# Nanobody variants against a Chloroflexota NUDIX domain-containing protein

Target, a NUDIX domain-containing protein from a Chloroflexota bacterium: MVIRLPRSGNFTILPAMNAVFYRAAGGIVVRGKEVLVLRKLTKGEWMLPKGKVEDGETLEAAALRETREETGYRNPRVLTNLGTERAEFWLNNRRITRDETYFLMDLMDETRDEFPTHDDAEWDRAIFELHWIPLAEASERLDFEPAREFMRRAAQWLAAHYNHHHGSA

Starting nanobody, numbered sequentially along the chain: QVQLQESGGGLVQAGGSLRLSCAASGSTSSIYITGWYRQAPGKLRELVAAISKGGSTHYADSVKGRFTISRDNAKNTVYLQMNSLKAEDTAVYYCNALVWSPPTNRGYWGQGTQVTVSS

The two are predicted to dock like this:
């Protein structure tokens, strides 16, 4: 297929369009009937622990690392994979495709670092409020899709998994 | 259970200096980061400088070399020394204290103090 560029009035040549793909992984950490959410201090945005998957890292390992780094909890444990949702958007004349994968987690213990970092690269990850909120309220509290959808999946999995355990004896 | 009182804002000519103060009261031993933020009209609030309980500091690129954050533990007060002020530093400056209170963390905000830099 031949792509026709719009006519440039000032001899500007549009840059070649590049596709950029990356993967992000995050955690939904539950404790009893509560779930851990973050609130960014600047605009008060509600979000989940999440970050870029690094080269050579599995999705699960990335989710655990990002959860530890952003919450300070040392010992999260994955319960299940909640799936992957793809986002596509434009940024600076580049087409961005991002796969977001979330894992449902609990805590093996509540050991937690008081302050996870003090160098410049880690300050962005230390300046969040942490909140344990009721699971039933969490999807409405979150400011972004697909985090709301993954929260709904978490609630459904927990409900189904509890009923499954009751049915076996 | 942390209350913050900001002071030291005002009108200053470009090239001048101001020192902002953020006095903390209440359960201050649980504060682990204190930061200064600013918001100019029509702009998003941005982090200016922060200091940890251990004394580590962080600065936005736009203020490095001109602003200094420091703490006086005896007074439970964090300072922002602002030197070589520019018109673009005009904003309301807010103090925030991030309190470690397991199983949560919570931020407490001051009321804000206006800094206006005239040319």
């Amino acid at each position: 297929m031949v792509i026709r560029l719009p006519r440039s009035g000032n001899f500007t040549i549009l840059p070649a369009m590049n596709a950029v793909f990356y993967r992000a992984a995050g955690g939904i950490v539950v404790r009893g009937k509560e779930v851990l959410v973050l609130r960014k201090l600047t605009k008060g945005e509600w979000m989940l622990p999440k970050g870029k998957v690094e080269d050579g890292e599995t999705l699960e390992a990335a989710a655990l690392r990002e959860t530890r780094e952003e919450t300070g909890y040392r010992n999260p444990r994955v319960l299940t994979n909640l799936g992957t949702e793809r986002a596509e958007f434009w940024l600076n004349n580049r087409r961005i495709t991002r796969d977001e994968t979330y894992f449902l987690m609990d805590l093996m213990d509540e050991t937690r670092d008081e302050f996870p970092t003090h160098d410049d690269a880690e300050w962005d990850r230390a300046i969040f409020e942490l909140h344990w909120i009721p699971l039933a309220e969490a999807s409405e509290r979150l400011d972004f899709e697909p985090a709301r959808e993954f929260m709904r999946r978490a609630a459904q999995w927990l409900a189904a998994h509890y009923n499954h355990h009751h049915g076996s004896a | 259970q942390v209350q913050l009182q900001e002071s030291g804002g005002g009108l200053v000519q470009a090239g001048g200096s101001l020192r902002l103060s953020c006095a903390a009261s209440g359960s201050t031993s649980s504060i682990y980061i204190t930061g200064w933020y600013r918001q100019a009209p029509g702009k998003l609030r941005e982090l200016v400088a922060a200091i940890s309980k251990g004394g580590s500091t962080h600065y936005a690129d736009s203020v490095k070399g001109r602003f200094t954050i420091s703490r006086d533990n005896a007074k439970n007060t964090v300072y922002l020394q602002m030197n070589s002020l520019k018109a673009e530093d005009t904003a309301v400056y807010y103090c925030n204290a991030l309190v470690w209170s397991p199983p949560t963390n919570r931020g407490y905000w001051g009321q804000g103090t206006q800094v206006t830099v005239s040319s």

All structures and binding outcomes described here were computed from models of the complex rather than measured.

## CDR3 and the target strand around Leu130

The first variant carried threonine in place of Ser56 in CDR2 and, in CDR3, aspartate in place of Pro103 and proline in place of Asn105. Modelling placed it far below its parent, meaning the best design so far, and found no reliable binding pose. Ser56 had been marginal, but Pro103 had lain against target Arg31 and Trp132, and Asn105 had paired its backbone with target Leu130. Proline lacks an amide hydrogen and may have disrupted that pairing, although no edit was isolated.

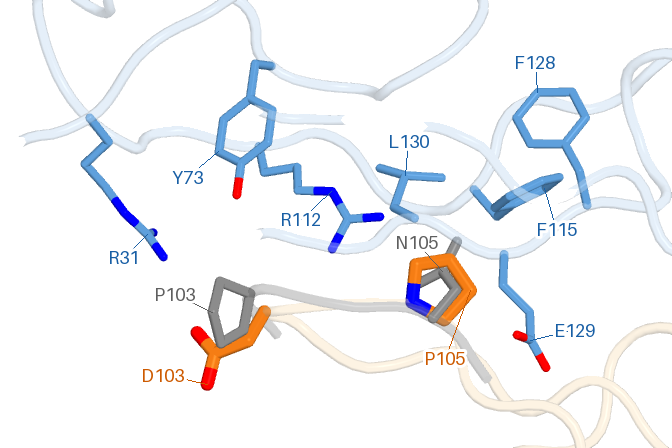
Proline in place of Asn105 and aspartate in place of Pro103 near target Arg31, Arg112 and Leu130, with old side chains gray, new ones orange and target residues blue. These views use one predicted model apiece and draw its polar contacts as dashes; only those that persist from model to model count as bonds in the text.

Threonine in place of Asn105, on its own, was flagged as a predicted affinity gain. It gave up a hydrogen bond to target Arg112 but kept the backbone pairing and packing with Leu130, adding another hydrogen bond to that residue's backbone. Threonine favors extended conformations, which plausibly suited this position beside a target strand. Although the binder's Pro103 lost some contacts, this variant became the parent.

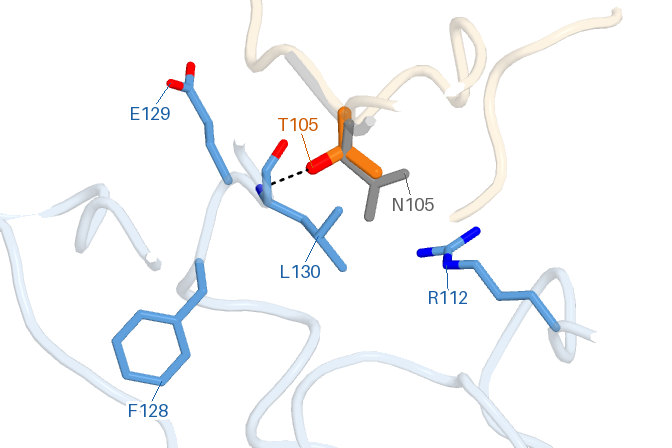
Threonine in place of Asn105, with target Arg112, Glu129 and Leu130.

With serine in place of Gly107, further along CDR3, predicted affinity was neither gained nor lost. Serine kept the backbone hydrogen bond to target Glu129 and added packing and another hydrogen bond there. The binder's Arg106 stopped packing against target His131, perhaps cancelling the benefit. Glycine was retained.

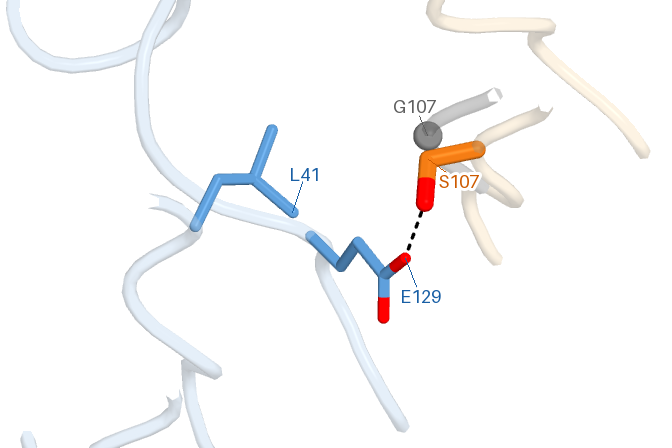
Serine in place of Gly107, with target Leu41 and Glu129.

## CDR1 and CDR2 at target Phe115 and Trp123

For methionine in place of Ala50, at the start of CDR2, the computed affinity showed a steep decline from the parent. Both residues touched target Trp123, but the binder shifted its pose with methionine. The longer side chain probably could not fit where a methyl group had sufficed, and alanine stayed.

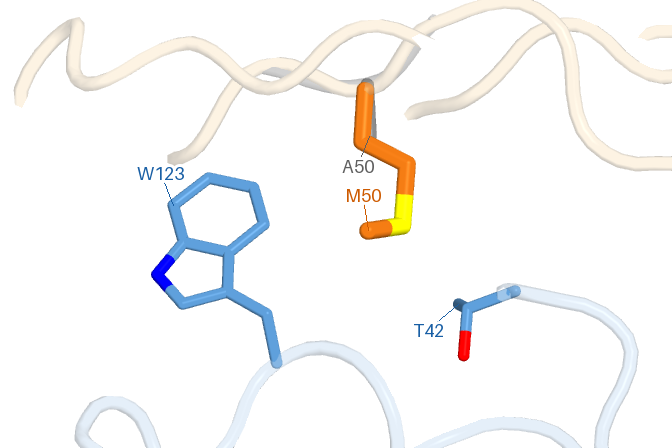
Methionine in place of Ala50 near target Thr42 and Trp123, with the parent superimposed on the variant.

When valine was introduced in place of Ile33 in CDR1, the predicted verdict for binding was no change. Valine packed against the same target residues, Pro116, Trp123 and Ala126, so either branched hydrophobic side chain appeared adequate. The parent kept isoleucine.

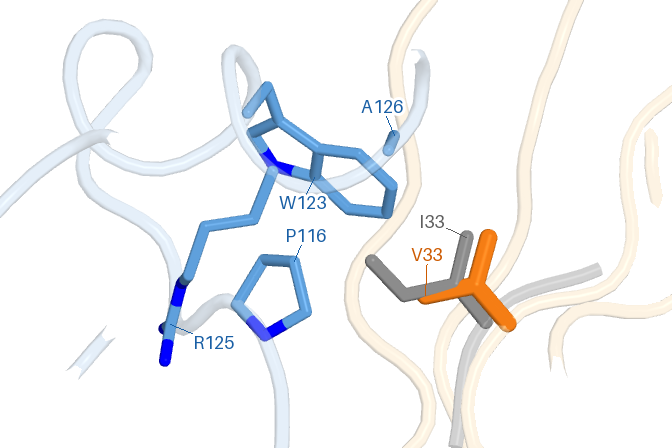
Valine in place of Ile33, with target Pro116, Trp123 and Ala126.

The binder bearing histidine in place of Tyr32, the adjacent CDR1 residue, was predicted to underperform the parent and was set aside. Histidine still lay against target Glu114 and Phe115, but its smaller, more polar ring may have covered them less effectively. Elsewhere, packing was rearranged and the binder's Thr105 lost its added hydrogen bond to target Leu130.

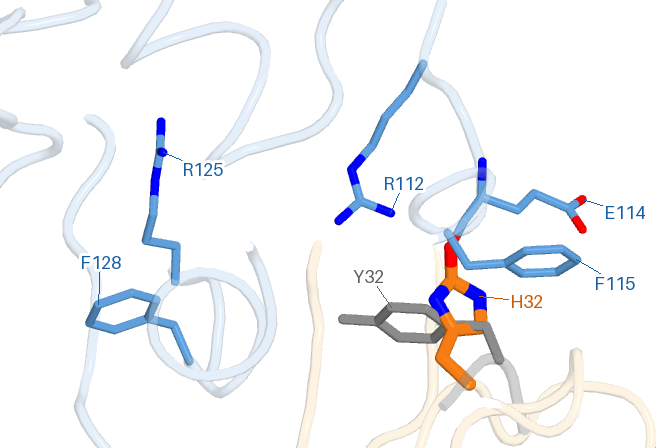
Histidine in place of Tyr32, with target Glu114 and Phe115.

Modelling of lysine in place of Tyr32 placed it below the parent, so tyrosine remained. Lysine formed a salt bridge with target Glu114 and still touched Phe115, while the same bond from the binder's Thr105 disappeared. Together with the histidine result, this suggested that a large hydrophobic ring was worth more here than a complementary charge.

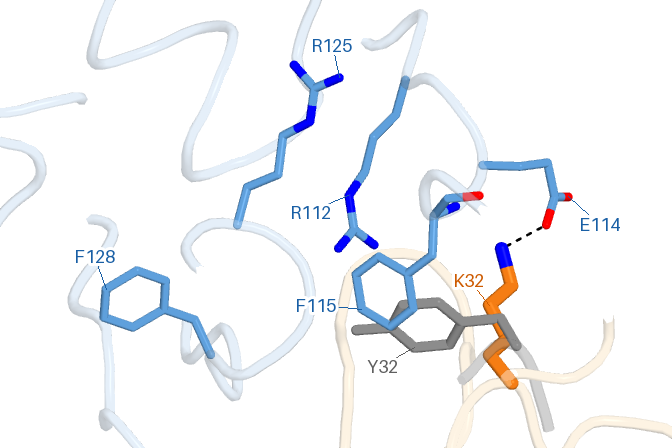
Lysine in place of Tyr32, with target Arg112, Glu114 and Phe115.

Histidine in place of Tyr32, combined in CDR2 with valine in place of both Ser52 and Gly54, was flagged for a large predicted affinity loss. No dependable pose emerged, and the variant was dropped. Ser52 had sat against target Phe115 and Trp123, while Gly54 had only grazed Phe115. The valines may have crowded this surface and compounded the histidine penalty, but their separate effects were unresolved.

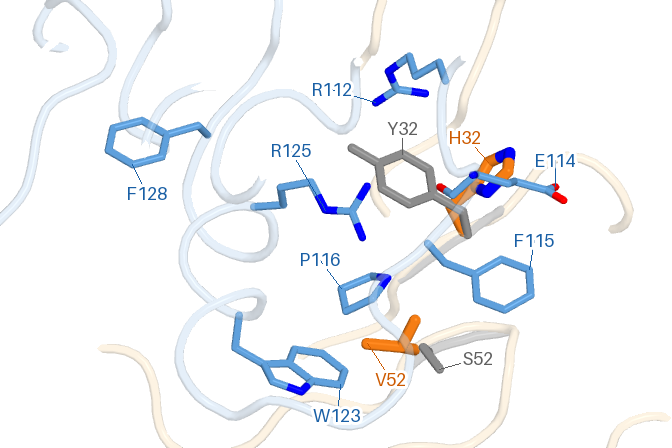
Histidine in place of Tyr32 and valine in place of Ser52, overlaid on the parent complex near target Glu114, Phe115 and Trp123.

## The base of CDR3 and the flank of CDR2

As a result of placing phenylalanine at the position of Leu98, near the base of CDR3, much of the predicted affinity was lost. Leucine had packed against target Leu41 and Ala126, whereas the variant had no credible pose. Both side chains are hydrophobic, so the rigid ring's size or shape was the likely obstacle. Leucine was kept.

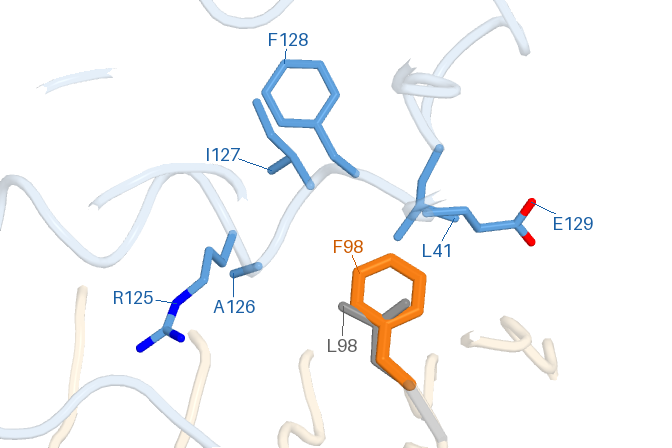
Phenylalanine in place of Leu98, overlaid on the parent complex near target Leu41 and Ala126.

For tyrosine in place of Leu98, together with leucine in place of Thr57 and tyrosine in place of His58 in CDR2, the prediction was a sharp decline from the parent. The model could not settle on a pose, and none of these edits advanced. His58 had rested against target Trp123, which Thr57 scarcely reached. Another ring at binder position 98 was a plausible cause, though the CDR2 edits could have contributed.

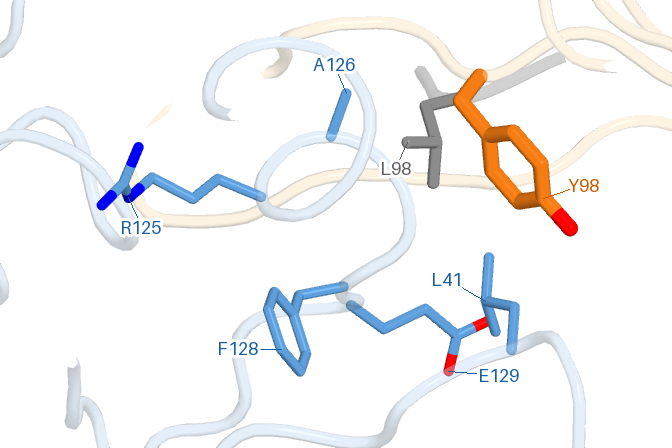
Tyrosine in place of Leu98, with target Leu41, Ala126 and Phe128.

When lysine alone was introduced in place of Thr57, the computed verdict was impaired binding, and the parent stood. Both residues made only glancing contact with target Trp123. The binder's Leu98 lost its packing against target Leu41, but the local contacts did not explain why.

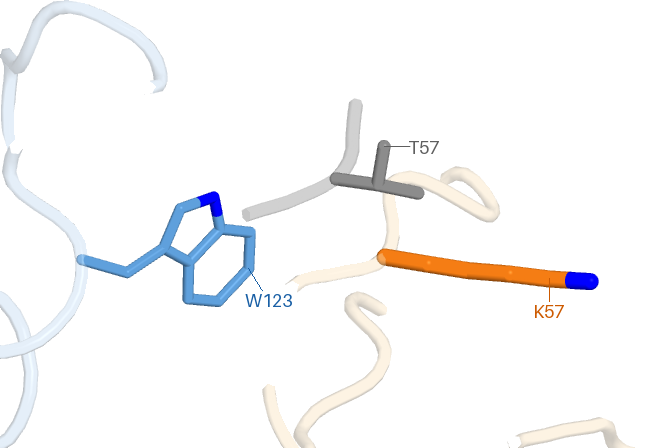
Lysine in place of Thr57, with target Trp123.

The binder bearing threonine in place of Ser52 in CDR2 was predicted to fall short of the parent. Threonine kept the contact with target Trp123 but lost that with Phe115. Its extra methyl group may have fitted poorly beside these rings, and serine was retained.

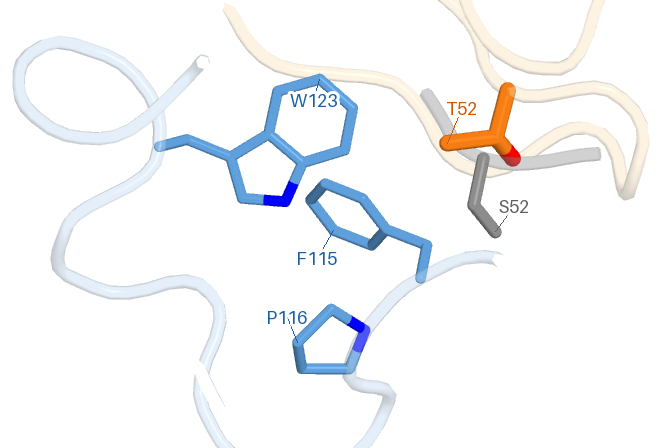
Threonine in place of Ser52, with target Phe115, Pro116 and Trp123.

Modelling of glutamate in place of Gly54 in CDR2, with serine in place of Leu98 and glutamine in place of Arg106 in CDR3, placed the variant far below the parent. It yielded no trustworthy pose and was discarded. Serine would have removed much of the hydrophobic surface facing target Leu41 and Ala126, and glutamine might have disturbed the hydrogen bond and packing at target His131. No single edit could be blamed.

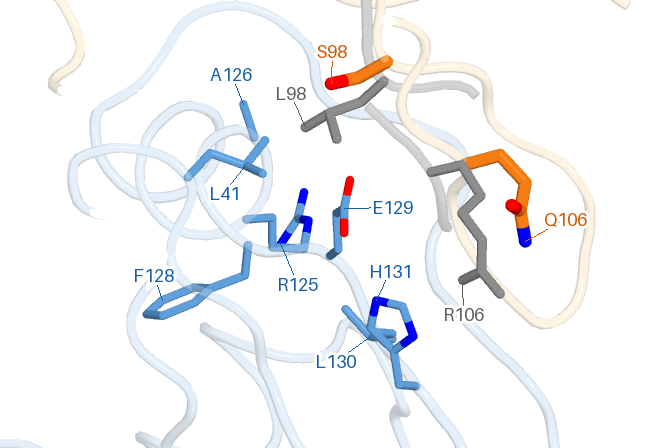
Serine in place of Leu98 and glutamine in place of Arg106, with target Leu41, Ala126 and His131.

## The loops facing charged target residues

Aspartate in place of Pro103 in CDR3, now tested alone, was flagged as a predicted gain in affinity. It exchanged packing against target Trp132 for a salt bridge with Arg31, despite approaching the like charge of Glu110. The binder's Trp100 also gained packing against target Asp113 and Glu114. These gains apparently outweighed the lost contacts, which included the extra bond from the binder's Thr105. This variant became the parent, and its result suggested that the first variant had suffered from its other edits.

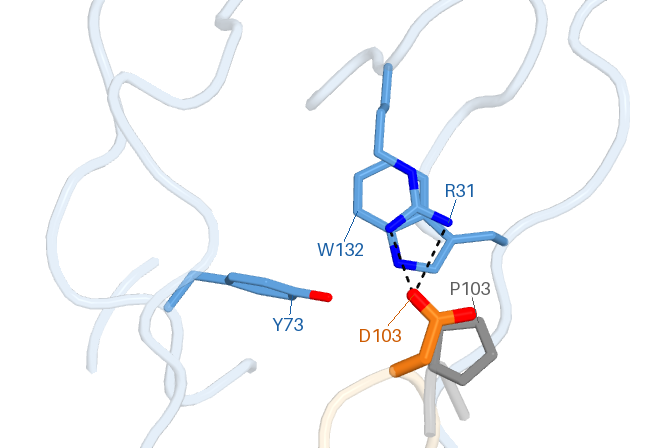
Aspartate in place of Pro103, with target Arg31, Tyr73 and Trp132.

With phenylalanine in place of Tyr32 in CDR1, plus glutamate in place of Gly54 and lysine in place of His58 in CDR2, predicted affinity was gained. Phenylalanine lost tyrosine's hydrogen bond to the backbone of target Phe115 but kept the packing and reached Ala126. Lysine stayed against target Trp123 and replaced a hydrogen bond to Asp120 with salt bridges to Asp120 and Asp124. Glutamate, where glycine had made no stable contact, sat near the like charge of target Glu114. The lysine bridges offered an attractive explanation, but no edit was isolated, and all three passed into the new parent.

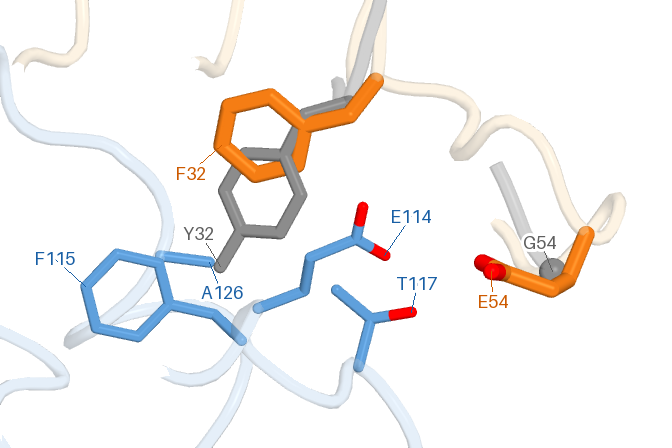
Phenylalanine in place of Tyr32 and glutamate in place of Gly54, with target Glu114, Phe115, Thr117 and Ala126.

For lysine in place of Trp100 in CDR3, the computed affinity fell far below that of the parent. Tryptophan had spread across target Arg112, Asp113 and Glu114, and no convincing pose was found without it. Even beside acidic residues, a flexible positive side chain seemed unable to replace the broad ring, which was kept.

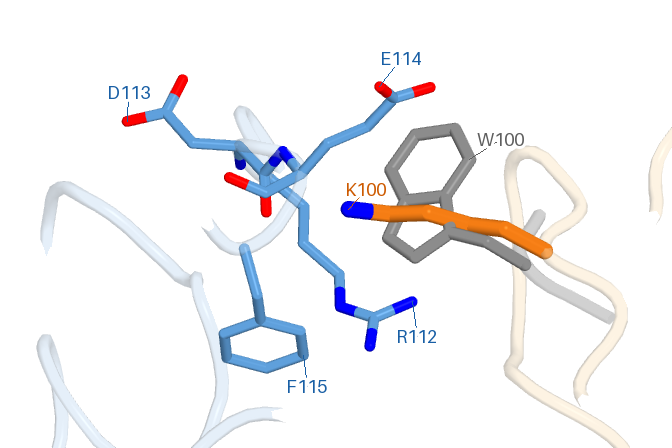
Lysine in place of Trp100, overlaid on the parent complex near target Arg112, Asp113 and Glu114.

When serine was introduced in place of Thr57 in CDR2, the predicted verdict was essentially unchanged binding. Serine only brushed target Asp119 and Trp123. Nearby, the binder's Ser56 lost its hydrogen bonds to target Thr117, while its Ser52 and Glu54 gained bonds to the target backbone, apparently an even exchange. Threonine remained.

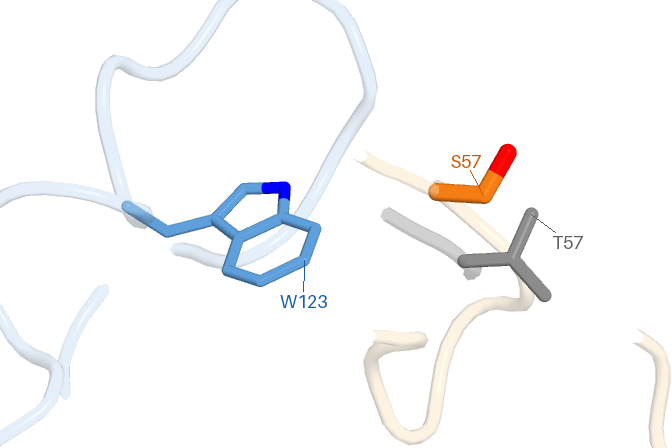
Serine in place of Thr57, with target Trp123.

The binder bearing asparagine in place of Lys53 in CDR2 was predicted to perform like the parent. It lost a salt bridge with target Glu114 and formed no lasting contact in return, implying that this bridge contributed little. The parent was left unchanged.

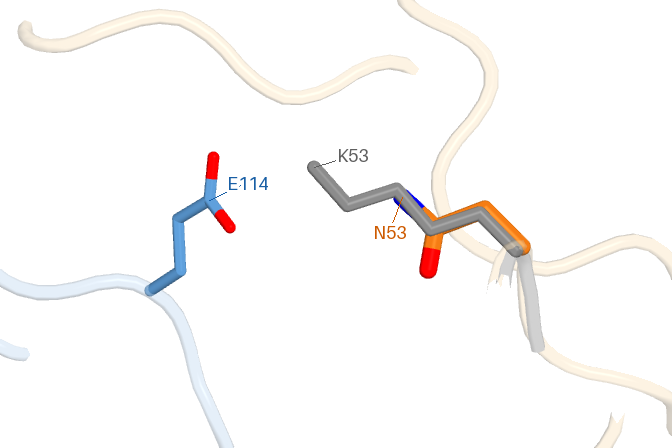
Asparagine in place of Lys53, with target Glu114.

## The interface as a whole

The best design carried Phe32, Glu54, Lys58, Asp103 and Thr105. It was predicted to bind far better than the starting nanobody, through a confidently modelled interface.

Final sequence: QVQLQESGGGLVQAGGSLRLSCAASGSTSSIFITGWYRQAPGKLRELVAAISKEGSTKYADSVKGRFTISRDNAKNTVYLQMNSLKAEDTAVYYCNALVWSPDTTRGYWGQGTQVTVSS

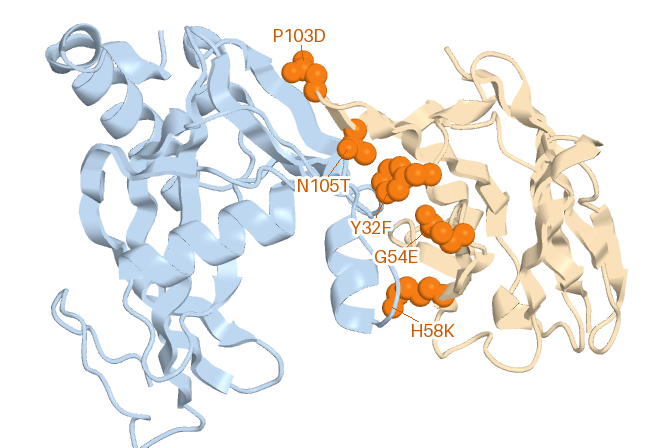
The final complex, with the target pale blue, the binder pale orange and side chains that differ from the start as orange spheres.

The predictions favored a binder that combined close packing with specific polar contacts. In CDR3, this meant Leu98 against target Leu41, the broad ring of Trp100 over target Arg112 to Glu114, Asp103 paired with target Arg31, and Thr105 along the backbone of target Leu130. Around target Phe115 and Trp123, they favored a large aromatic residue at binder position 32, isoleucine or valine at 33, and small side chains at 50 and 52. Lys58 complemented target Asp120 and Asp124, although its benefit was never separated from that of Phe32 and Glu54.

The predictions argued against extra bulk at binder positions 50 and 52, a ring at 98, histidine at 32, and lysine at 32, 57 or 100. Proline at 105 remained suspect, while positions 53 and 107 tolerated the substitutions tried. Added polar contacts appeared useful only when the central packing was preserved.